Editing an antibody Fv against an ABM domain-containing protein

The surface covered by this antibody was made of helices, a loop and parts of neighbouring strands, with hydrophobic side chains lying among charged and polar ones. It belonged to an ABM domain-containing protein from the Bacteroidota/Chlorobiota group. All structures and outcomes here were computed, with a model's score for the interface standing in for any measurement of binding.

Target sequence: MNRILFQINYDVFPDKREEYIQTIKELESYMRSHTDHNYMVVEDKNKTNSFTEVYILKDEAEFDGMEDEMDDTIYSLTTKILSQYVVDGKTRYSTFYEVN

Starting antibody: VH: DVQLQESGPSLVKPSQTLSLTCSVTGDSNSFLYFSWIRKFPGNRLEYMGYVGLLGKTHYNPSLKSRISITRDTSKNQYYLDLNSVTTEDTATYYCANQYQGYWGQGTLVTVSA VL: DIVLTQSPATLSVTPGNSVSLSCRASQSVGDLLHWYQQKSHESPRLLIKAADMRESGIPSRFSGSGSGTDFTLSINSVETEDFGMYFCQQLQQLPSTFGGGTKLEIK

The predicted pose of the binder on its target:
């Protein structure tokens, strides 16, 4: 039916940028090996250190199940990112439906 | 500023279900993982479980099938249900976002006949 | 489950002196270990995250060190406001677990 775009945006401390990039690349590589999610991480062209994790899901069922693939490795890498690199640990998320 | 506040009964009878609500104010839906943690008499802390952004849960195996954690994104509220309580479930219950150090003030729940 | 063992259980200190609190894990937790302070009738207060990262607003007399299985919280020149309970928490593996605590009290 309609595809779903799910985004998680956050700001990373400038002095933690290199550590963040290393950790998020490790998470991205692990997810490619262990999940089927269409996933990428991007940086805002006009706002340095503003990063967005992007998921493109086929339908509502894939979206509802996307957290089901969490294991100890994904949990620990996500915990490290949110607790150590993200300003105030705050995220912003948005969900969009493809217009047909 | 984000604030967390627990609410619910302070007294529950054995074999009943303990039901608590955590209300989050000051910032809507900024936490990916939201946890319930309890502190027993004698200062022992126990992680009870979490609920993720999309509703996926993890529960401490020590609580088995007795626990349910849910969220209502539209109300910015998080819920704990603990079934079949005994006097050993007497504790102070906290909601928390453990990654950022945000904790509610806690609510003491006594399980007594 | 990963067991965290805190020692000593109670630590009596005269203000102005320095102390160290220990947290030992039954298996490696990398650096995913937090330290909390809890005073009577208050919720836990995060002091140190990820073994050695001091939270904003926490006085510099607090510091953390260690990785893997052995962790230390150090308080240099203890002040009267520092007395209370101290807990460690590991976030490396589910279920997350806490130590039994160290009570810091005035000598």
């Amino acid at each position: 039916m309609n595809r779903i775009l799910f985004q998680i945006n956050y700001d990373v401390f400038p002095d933690k940028r290199e550590e963040y990039i290393q950790t998020i690349k490790e998470l991205e590589s692990y997810m490619r090996s262990h999940t089927d999610h269409n996933y990428m991480v991007v940086e805002d062209k006009n706002k340095t250190n503003s990063f967005t994790e992007v998921y493109i899901l086929k339908d509502e069922a894939e979206f509802d199940g996307m957290e089901d693939e969490m294991d100890d490795t994904i949990y620990s890498l996500t915990t490290k990112i949110l607790s150590q690199y993200v300003v105030d640990g705050k995220t912003r998320y948005s969900t969009f439906y493809e217009v047909n | 500023d984000v604030q967390l506040q627990e609410s619910g009964p302070s007294l529950v009878k054995p074999s009943q279900t303990l039901s608590l609500t955590c209300s989050v104010t000051g910032d809507s839906n900024s936490f990916l993982y939201f946890s319930w943690i309890r502190k027993f008499p004698g200062n022992r802390l126990e992680y009870m479980g979490y609920v993720g952004l999309l509703g996926k849960t993890h529960y401490n195996p020590s609580l088995k099938s007795r626990i349910s954690i849910t969220r209502d994104t539209s109300k910015n509220q998080y819920y704990l249900d603990l079934n079949s309580v005994t006097t050993e479930d007497t504790a102070t219950y906290y909601c928390a976002n453990q990654y950022q150090g945000y904790w509610g003030q806690g609510t003491l729940v006594t399980v007594s006949a | 489950d990963i067991v965290l063992t805190q020692s000593p259980a109670t630590l009596s200190v005269t203000p102005g002196n320095s102390v160290s609190l220990s947290c030992r894990a039954s298996q490696s937790v990398g650096d995913l270990l937090h330290w909390y302070q809890q005073k009577s009738h208050e919720s836990p207060r995060l002091l140190i995250k990820a073994a050695d990262m001091r939270e904003s607003g926490i006085p510099s007399r607090f510091s953390g060190s260690g990785s893997g299985t052995d962790f230390t919280l150090s308080i240099n020149s203890v002040e009267t406001e520092d007395f209370g309970m101290y807990f460690c928490q590991q976030l490396q593996q589910l279920p997350s677990t806490f130590g039994g605590g160290t009570k810091l009290e005035i000598k």

Numbering runs sequentially along each chain, without an antibody numbering scheme. Antibody residues are labelled heavy-chain or light-chain, and unlabelled residues belong to the target.

At the start, heavy-chain CDR-H1 reached M70, T78, L82 and the stretch from K90 to Y93. CDR-H2 covered F6, F63 and M66, and its backbone hydrogen-bonded to E67. CDR-H3 and the light chain shared the helix running from Y75 to Q84. Each trial was compared with the parent sequence, meaning the best design up to that point.

Trial 1. Four heavy-chain edits, N to D at position 29, S to K at position 30, Y to R at position 50 and Q to M at position 98, gave a poorer predicted binder. Heavy-chain D29 only grazed Y93, where the asparagine had rested against it. Heavy-chain K30 kept the backbone hydrogen bonds to T91 but brought a positive charge close to K90. Heavy-chain R50 made closer contact with Y75, while heavy-chain M98 had no lasting partner. Charge repulsion and looser contact with Y93 may have outweighed the gains, and the parent sequence was kept.

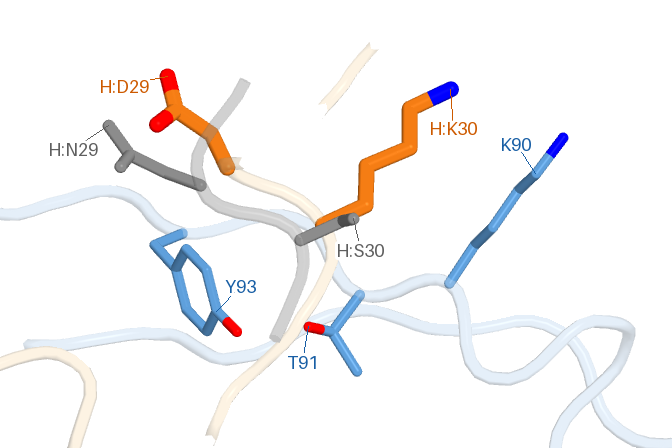
Heavy-chain S to K at position 30 and N to D at position 29 near K90, T91 and Y93, with old side chains gray, new ones orange and target residues blue. Here and below, any dashes link polar atoms that lie close in one sampled model; some don't hold up in repeat predictions, and the text doesn't count them.

Trial 2. The heavy chain received L to V at position 32, Y to D at position 50 and L to V at position 54. The result was inferior by the score and was dropped. Heavy-chain L32 had nestled against I8 and T91, but the shorter valine hardly reached the target, and heavy-chain D50 lost even the tyrosine's faint contact with Y75. Heavy-chain V54 still met F63, M66 and E67, yet the backbone bonds from heavy-chain positions 54 and 55 to E67 disappeared. Valine branches close to the backbone, which may have suited this loop poorly.

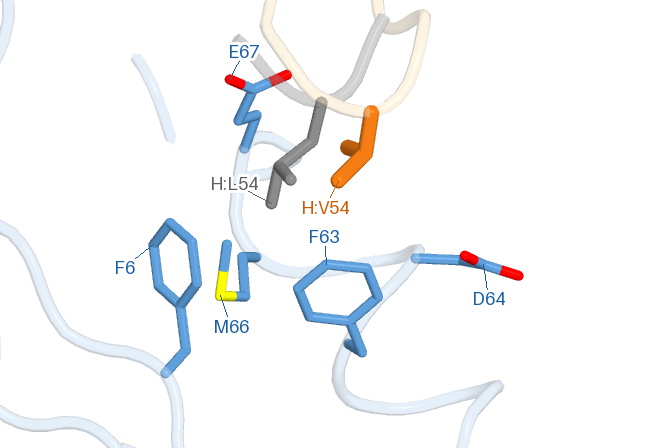
Heavy-chain L to V at position 54, with F6, F63, D64, M66 and E67.

Trial 3. Heavy-chain L to N at position 53, with light-chain Q to E at position 92 and L to M at position 94, was predicted to be harmful. Heavy-chain L53 had lain against the rings of F6 and Y93. The polar asparagine kept only Y93, and heavy-chain positions 53 to 55 all lost their backbone bonds to E67. Light-chain E92 stayed peripheral, and light-chain M94 added M70 and D71 to its Y75 contact. The weakened hold of CDR-H2 seemed the likeliest cause. The parent sequence stood.

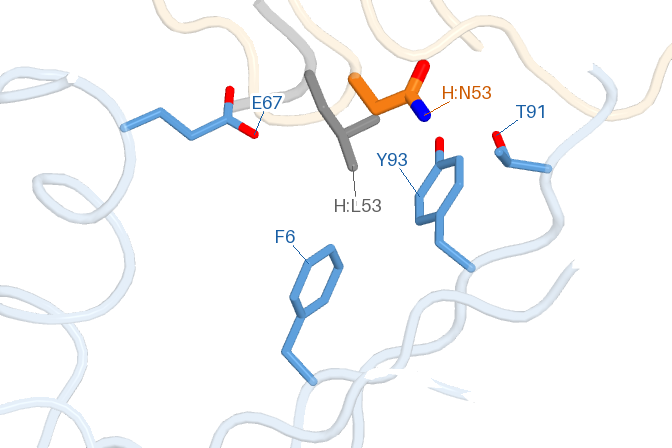
Heavy-chain L to N at position 53, with F6, E67, T91 and Y93.

Trial 4. A single heavy-chain edit, K to G at position 56, produced a better predicted binder and became the parent sequence. The lysine had lain against E67 and D68, an apparently good charge match, but glycine gave up those contacts and kept the backbone bond to E67. Elsewhere, heavy-chain Y50 reached M70, and heavy-chain Q100 gained contact with D88 and a hydrogen bond to the L82 backbone. Glycine permits backbone angles that other residues resist, so it may have let the loop settle more comfortably.

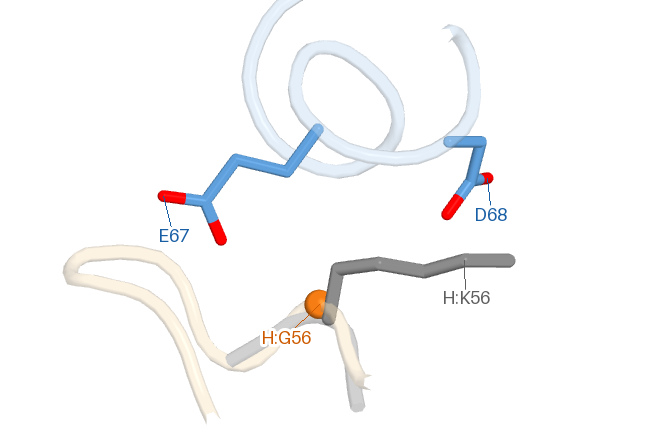
Heavy-chain K to G at position 56, with E67 and D68.

Trial 5. This trial combined heavy-chain L to F at position 54, G to A at position 55 and Y to L at position 99 with light-chain Q to E at position 93. It was inferior by the score and was set aside. Heavy-chain F54 kept the leucine's contacts and added F6, but heavy-chain A55 lost the glycine's backbone bond to E67. Heavy-chain L99 touched only T79, where tyrosine had also covered Y75 and L82. Light-chain E93 placed a negative charge beside D72. With several plausible penalties, the phenylalanine itself could not be judged.

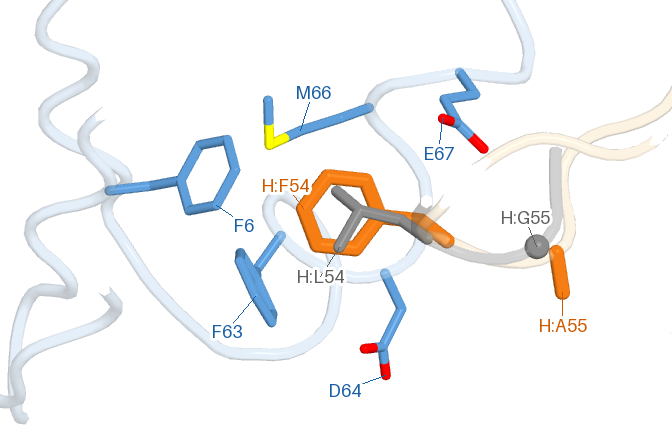
Heavy-chain L to F at position 54 and G to A at position 55, with F6, F63, D64, M66 and E67.

Trial 6. Heavy-chain Y to D at position 33, together with light-chain L to N at position 91 and S to R at position 96, made a poorer predicted binder. The ring at heavy-chain position 33 had covered M70 and L82, whereas aspartate left them and sat near the like-charged E67. Light-chain N91 still touched T79, and light-chain R96 gained a hydrogen bond to Y75. That bond probably could not make up for trading hydrophobic contact for repulsion. None of the edits was kept.

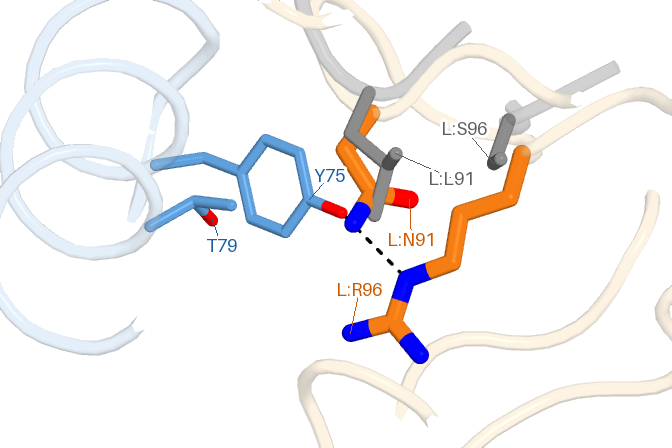
Light-chain L to N at position 91 and S to R at position 96, with Y75 and T79.

Trial 7. Two heavy-chain edits, G to L at position 52 and Y to H at position 99, were predicted to be helpful, and both entered the parent sequence. Where glycine had only brushed E67, heavy-chain L52 rested against E67 and M70. Heavy-chain H99 kept L82 but gave up the tyrosine's contacts with Y75 and T79. Heavy-chain Y33 and Y50 now met Y75 instead, and the former also hydrogen-bonded to T78. Filling the space beside M70 was a plausible benefit, although the two edits were not tested separately.

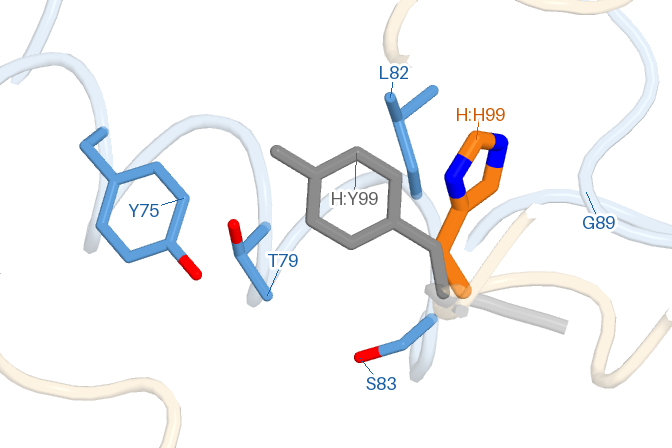
Heavy-chain Y to H at position 99, with Y75, T79, L82, S83 and G89.

Trial 8. Light-chain D to N at position 31 was predicted to be harmless but brought no advantage, so the parent sequence kept its aspartate. Both side chains hydrogen-bonded to Q84. A glutamine can pair with either an acid or an amide, and the negative charge here appeared to matter little.

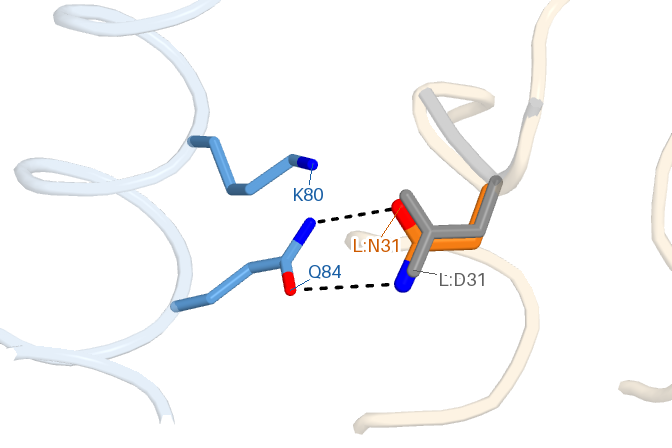
Light-chain D to N at position 31, with K80 and Q84.

Trial 9. Heavy-chain Y to F at position 33 and Q to R at position 100 came with light-chain D to L at position 31 and Q to K at position 93. The design was superior by the score, and all four edits were carried forward. Heavy-chain F33 lost the hydrogen bond to T78 and the contact with M70 but stayed against Y75, T78 and L82. Heavy-chain R100 kept the glutamine's bond to the D88 backbone and extended its reach from G89 to K90. Light-chain L31 lay against Q84 in place of bonding to it, while light-chain K93 remained marginal. Heavy-chain H99 gained a hydrogen bond to S83, though heavy-chain D27 lost a salt bridge to K90. A closer fit around S83 and Q84 may have helped, but no single edit could be credited.

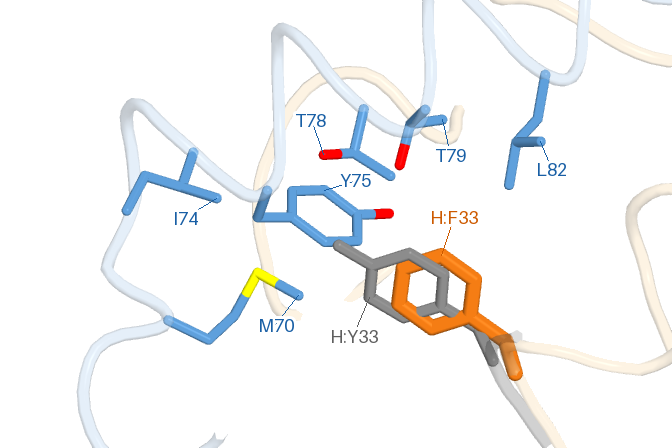
Heavy-chain Y to F at position 33, with M70, I74, Y75, T78, T79 and L82.

Trial 10. With heavy-chain S to Y at position 30 and L to F at position 52, the antibody was a poorer predicted binder, and the parent sequence was retained. Heavy-chain Y30 kept the backbone bond to T91 and added contacts with K90 and R92. Heavy-chain F52 met E67 and M70, just as leucine had. These contacts did not explain the decline, a reminder that touching more of the target need not improve a design.

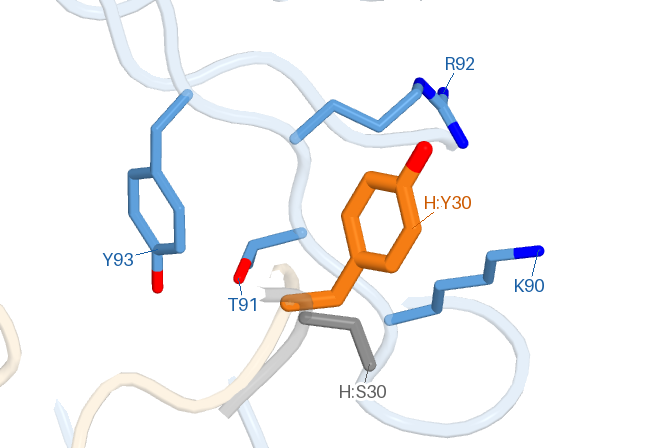
Heavy-chain S to Y at position 30, with K90, T91, R92 and Y93.

Trial 11. The edits were heavy-chain F to Y at position 33 and L to H at position 53, plus light-chain K to R at position 49 and L to P at position 94. Together they were predicted to be harmful and were discarded. Heavy-chain Y33 exchanged contact with T78 for M70. Heavy-chain H53 stayed against F6 and Y93 but lost its backbone bond to E67, as asparagine had. Light-chain R49 moved onto S83 and light-chain P94 added D72, while light-chain L91 lost a backbone bond to Y75. The missing backbone bonds may have mattered more than the new contacts.

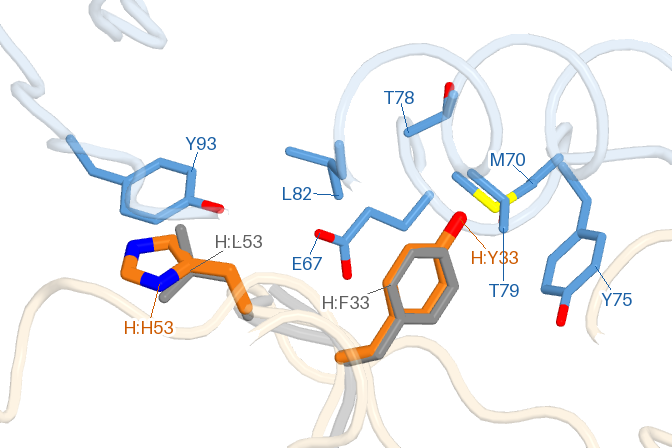
Heavy-chain F to Y at position 33 and L to H at position 53, with E67, M70, Y75, T78, T79, L82 and Y93.

Trial 12. Heavy-chain Q to F at position 98, with light-chain E to M at position 55 and S to P at position 96, yielded a better predicted binder, which became the parent sequence. None of the old side chains had held a lasting contact with the target, and among the new ones only light-chain P96 even grazed it, at Y75. Direct contacts therefore offered no explanation. The edits may have supported the loops from within the antibody, but that remained conjecture.

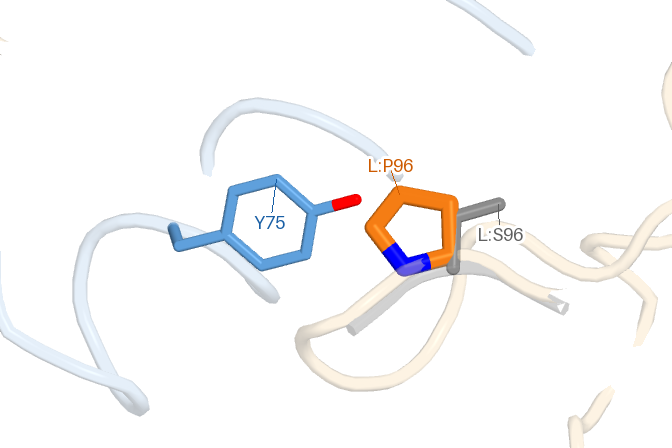
Light-chain S to P at position 96, with Y75.

Trial 13. Heavy-chain F to Y at position 33, L to R at position 52 and L to T at position 54, joined by light-chain K to L at position 93, proved inferior by the score. Heavy-chain R52 added a salt bridge to E67, and heavy-chain T54 hydrogen-bonded to E67 and touched F6. However, the threonine left F63 and M66, heavy-chain Y33 left M70 and Y75, and heavy-chain positions 53 and 55 lost their backbone bonds to E67. Light-chain L93 stayed at the margin. Side-chain bonds to E67 seemed a poor exchange for backbone bonds and hydrophobic contact, and the parent sequence was unchanged.

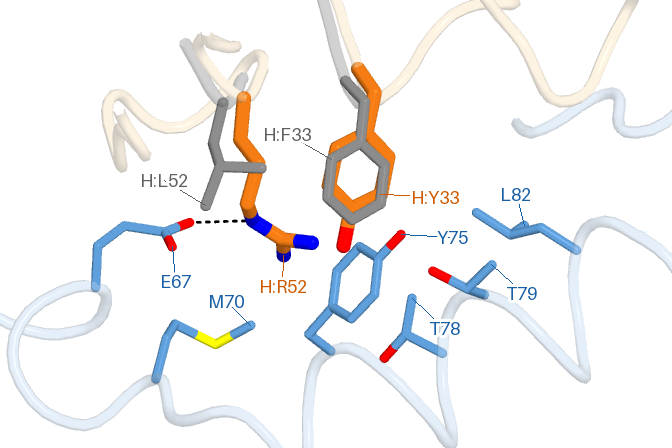
Heavy-chain F to Y at position 33 and L to R at position 52, with E67, M70, Y75, T78, T79 and L82.

Trial 14. Heavy-chain Y to W at position 50, with light-chain L to I at position 31 and L to F at position 91, gave a much poorer predicted binder that was not kept. Heavy-chain W50 touched M70 where tyrosine had touched Y75, and light-chain I31 preserved the contact with Q84. Light-chain F91 kept the leucine's contacts and added S83, but light-chain L32 lost T79 and Q84, and heavy-chain L32 lost a backbone bond to Y93. The larger rings may have crowded their neighbours away from the target.

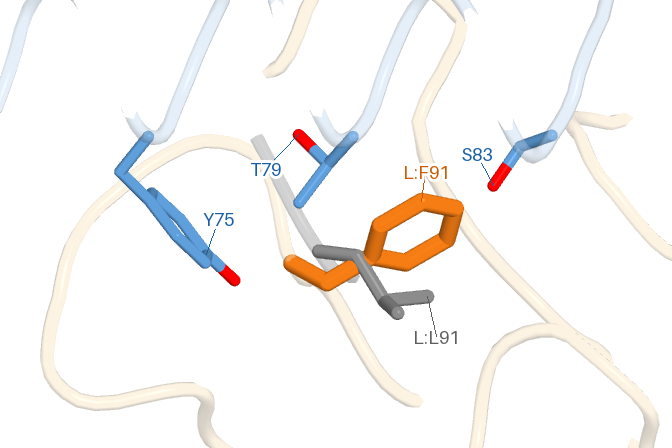
Light-chain L to F at position 91, with Y75, T79 and S83.

Trial 15. Heavy-chain S to G at position 30, L to I at position 32 and L to I at position 54 were paired with light-chain L to Y at position 91. The set was predicted to be very harmful and was dropped. Heavy-chain G30 still bonded to T91 but lost K90, and heavy-chain I32 traded a backbone bond to Y93 for contact with L82. Heavy-chain I54 kept M66 and gained F6 but left F63 and E67, while heavy-chain L52 and L53 also lost their hold on E67. Light-chain Y91 added a hydrogen bond to S83. Like valine and threonine, isoleucine branches near the backbone, which may again have disturbed CDR-H2.

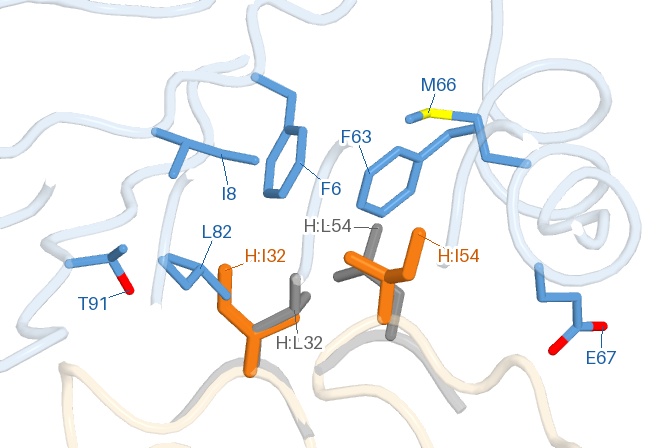
Heavy-chain L to I at positions 54 and 32, with F6, I8, F63, M66, E67, L82 and T91.

Trial 16. Heavy-chain G to L at position 56, alongside light-chain L to Y at position 32 and L to R at position 91, was far inferior by the score. The glycine had bonded to E67 through its backbone, and the two light-chain leucines had together engaged Y75, T79, K80 and Q84. None of the replacements held a lasting contact. The antibody shifted on the target, and heavy-chain L52 lost M70 while heavy-chain R100 lost its bond to D88. Larger side chains may not have fitted at these closely engaged positions. The parent sequence stayed.

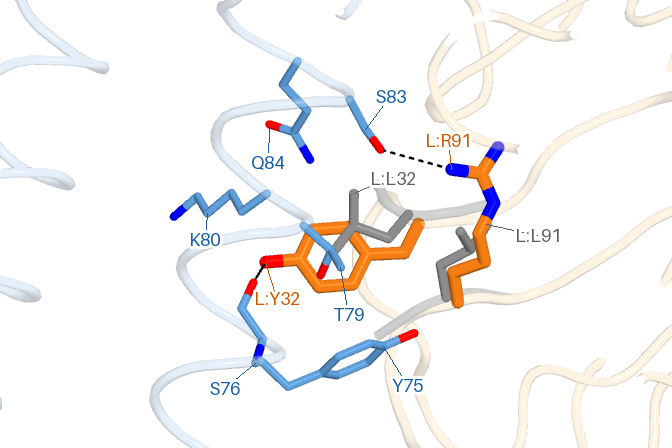
Light-chain L to Y at position 32 and L to R at position 91, with Y75, S76, T79, K80, S83 and Q84.

The best design overall came from trial 12. It carried heavy-chain F33, L52, G56, F98, H99 and R100, and light-chain L31, M55, K93 and P96. It was a far better predicted binder than the starting antibody, and its interface was modelled with confidence.

Final antibody: VH: DVQLQESGPSLVKPSQTLSLTCSVTGDSNSFLFFSWIRKFPGNRLEYMGYVLLLGGTHYNPSLKSRISITRDTSKNQYYLDLNSVTTEDTATYYCANFHRGYWGQGTLVTVSA VL: DIVLTQSPATLSVTPGNSVSLSCRASQSVGLLLHWYQQKSHESPRLLIKAADMRMSGIPSRFSGSGSGTDFTLSINSVETEDFGMYFCQQLQKLPPTFGGGTKLEIK

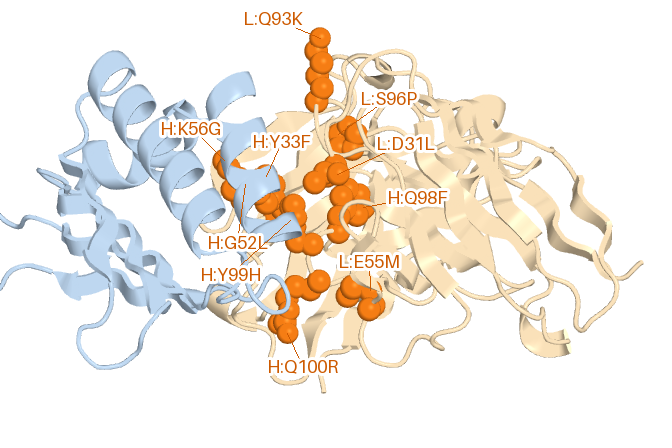
The whole final complex, with the target pale blue, the antibody pale orange and side chains that differ from the start as orange spheres.

The predictions favored a CDR-H2 that held E67 through the backbone of heavy-chain positions 53 to 56, with glycine at the last two. Around it, they favored leucines at heavy-chain position 52 against M70, position 53 against F6 and Y93, and position 54 against F63 and M66. On the neighbouring helix they favored heavy-chain F33 over Y75, T78 and L82, heavy-chain Y50 against Y75, and heavy-chain H99 bonding to S83. Light-chain leucines at positions 31, 32, 91 and 94 covered the same helix from Y75 to Q84. Heavy-chain R100, S30 and L32 completed the interface with hydrogen bonds to D88, T91 and Y93.

The predictions disfavored designs with like charges beside E67, D72 or K90, polar residues at heavy-chain position 53, or valine, threonine or isoleucine at heavy-chain position 54. The largest predicted losses all included a larger side chain at light-chain position 91. Most edits came in groups, so these preferences are inferences, but they pointed to moderately sized hydrophobic side chains that leave the backbone hydrogen bonds intact.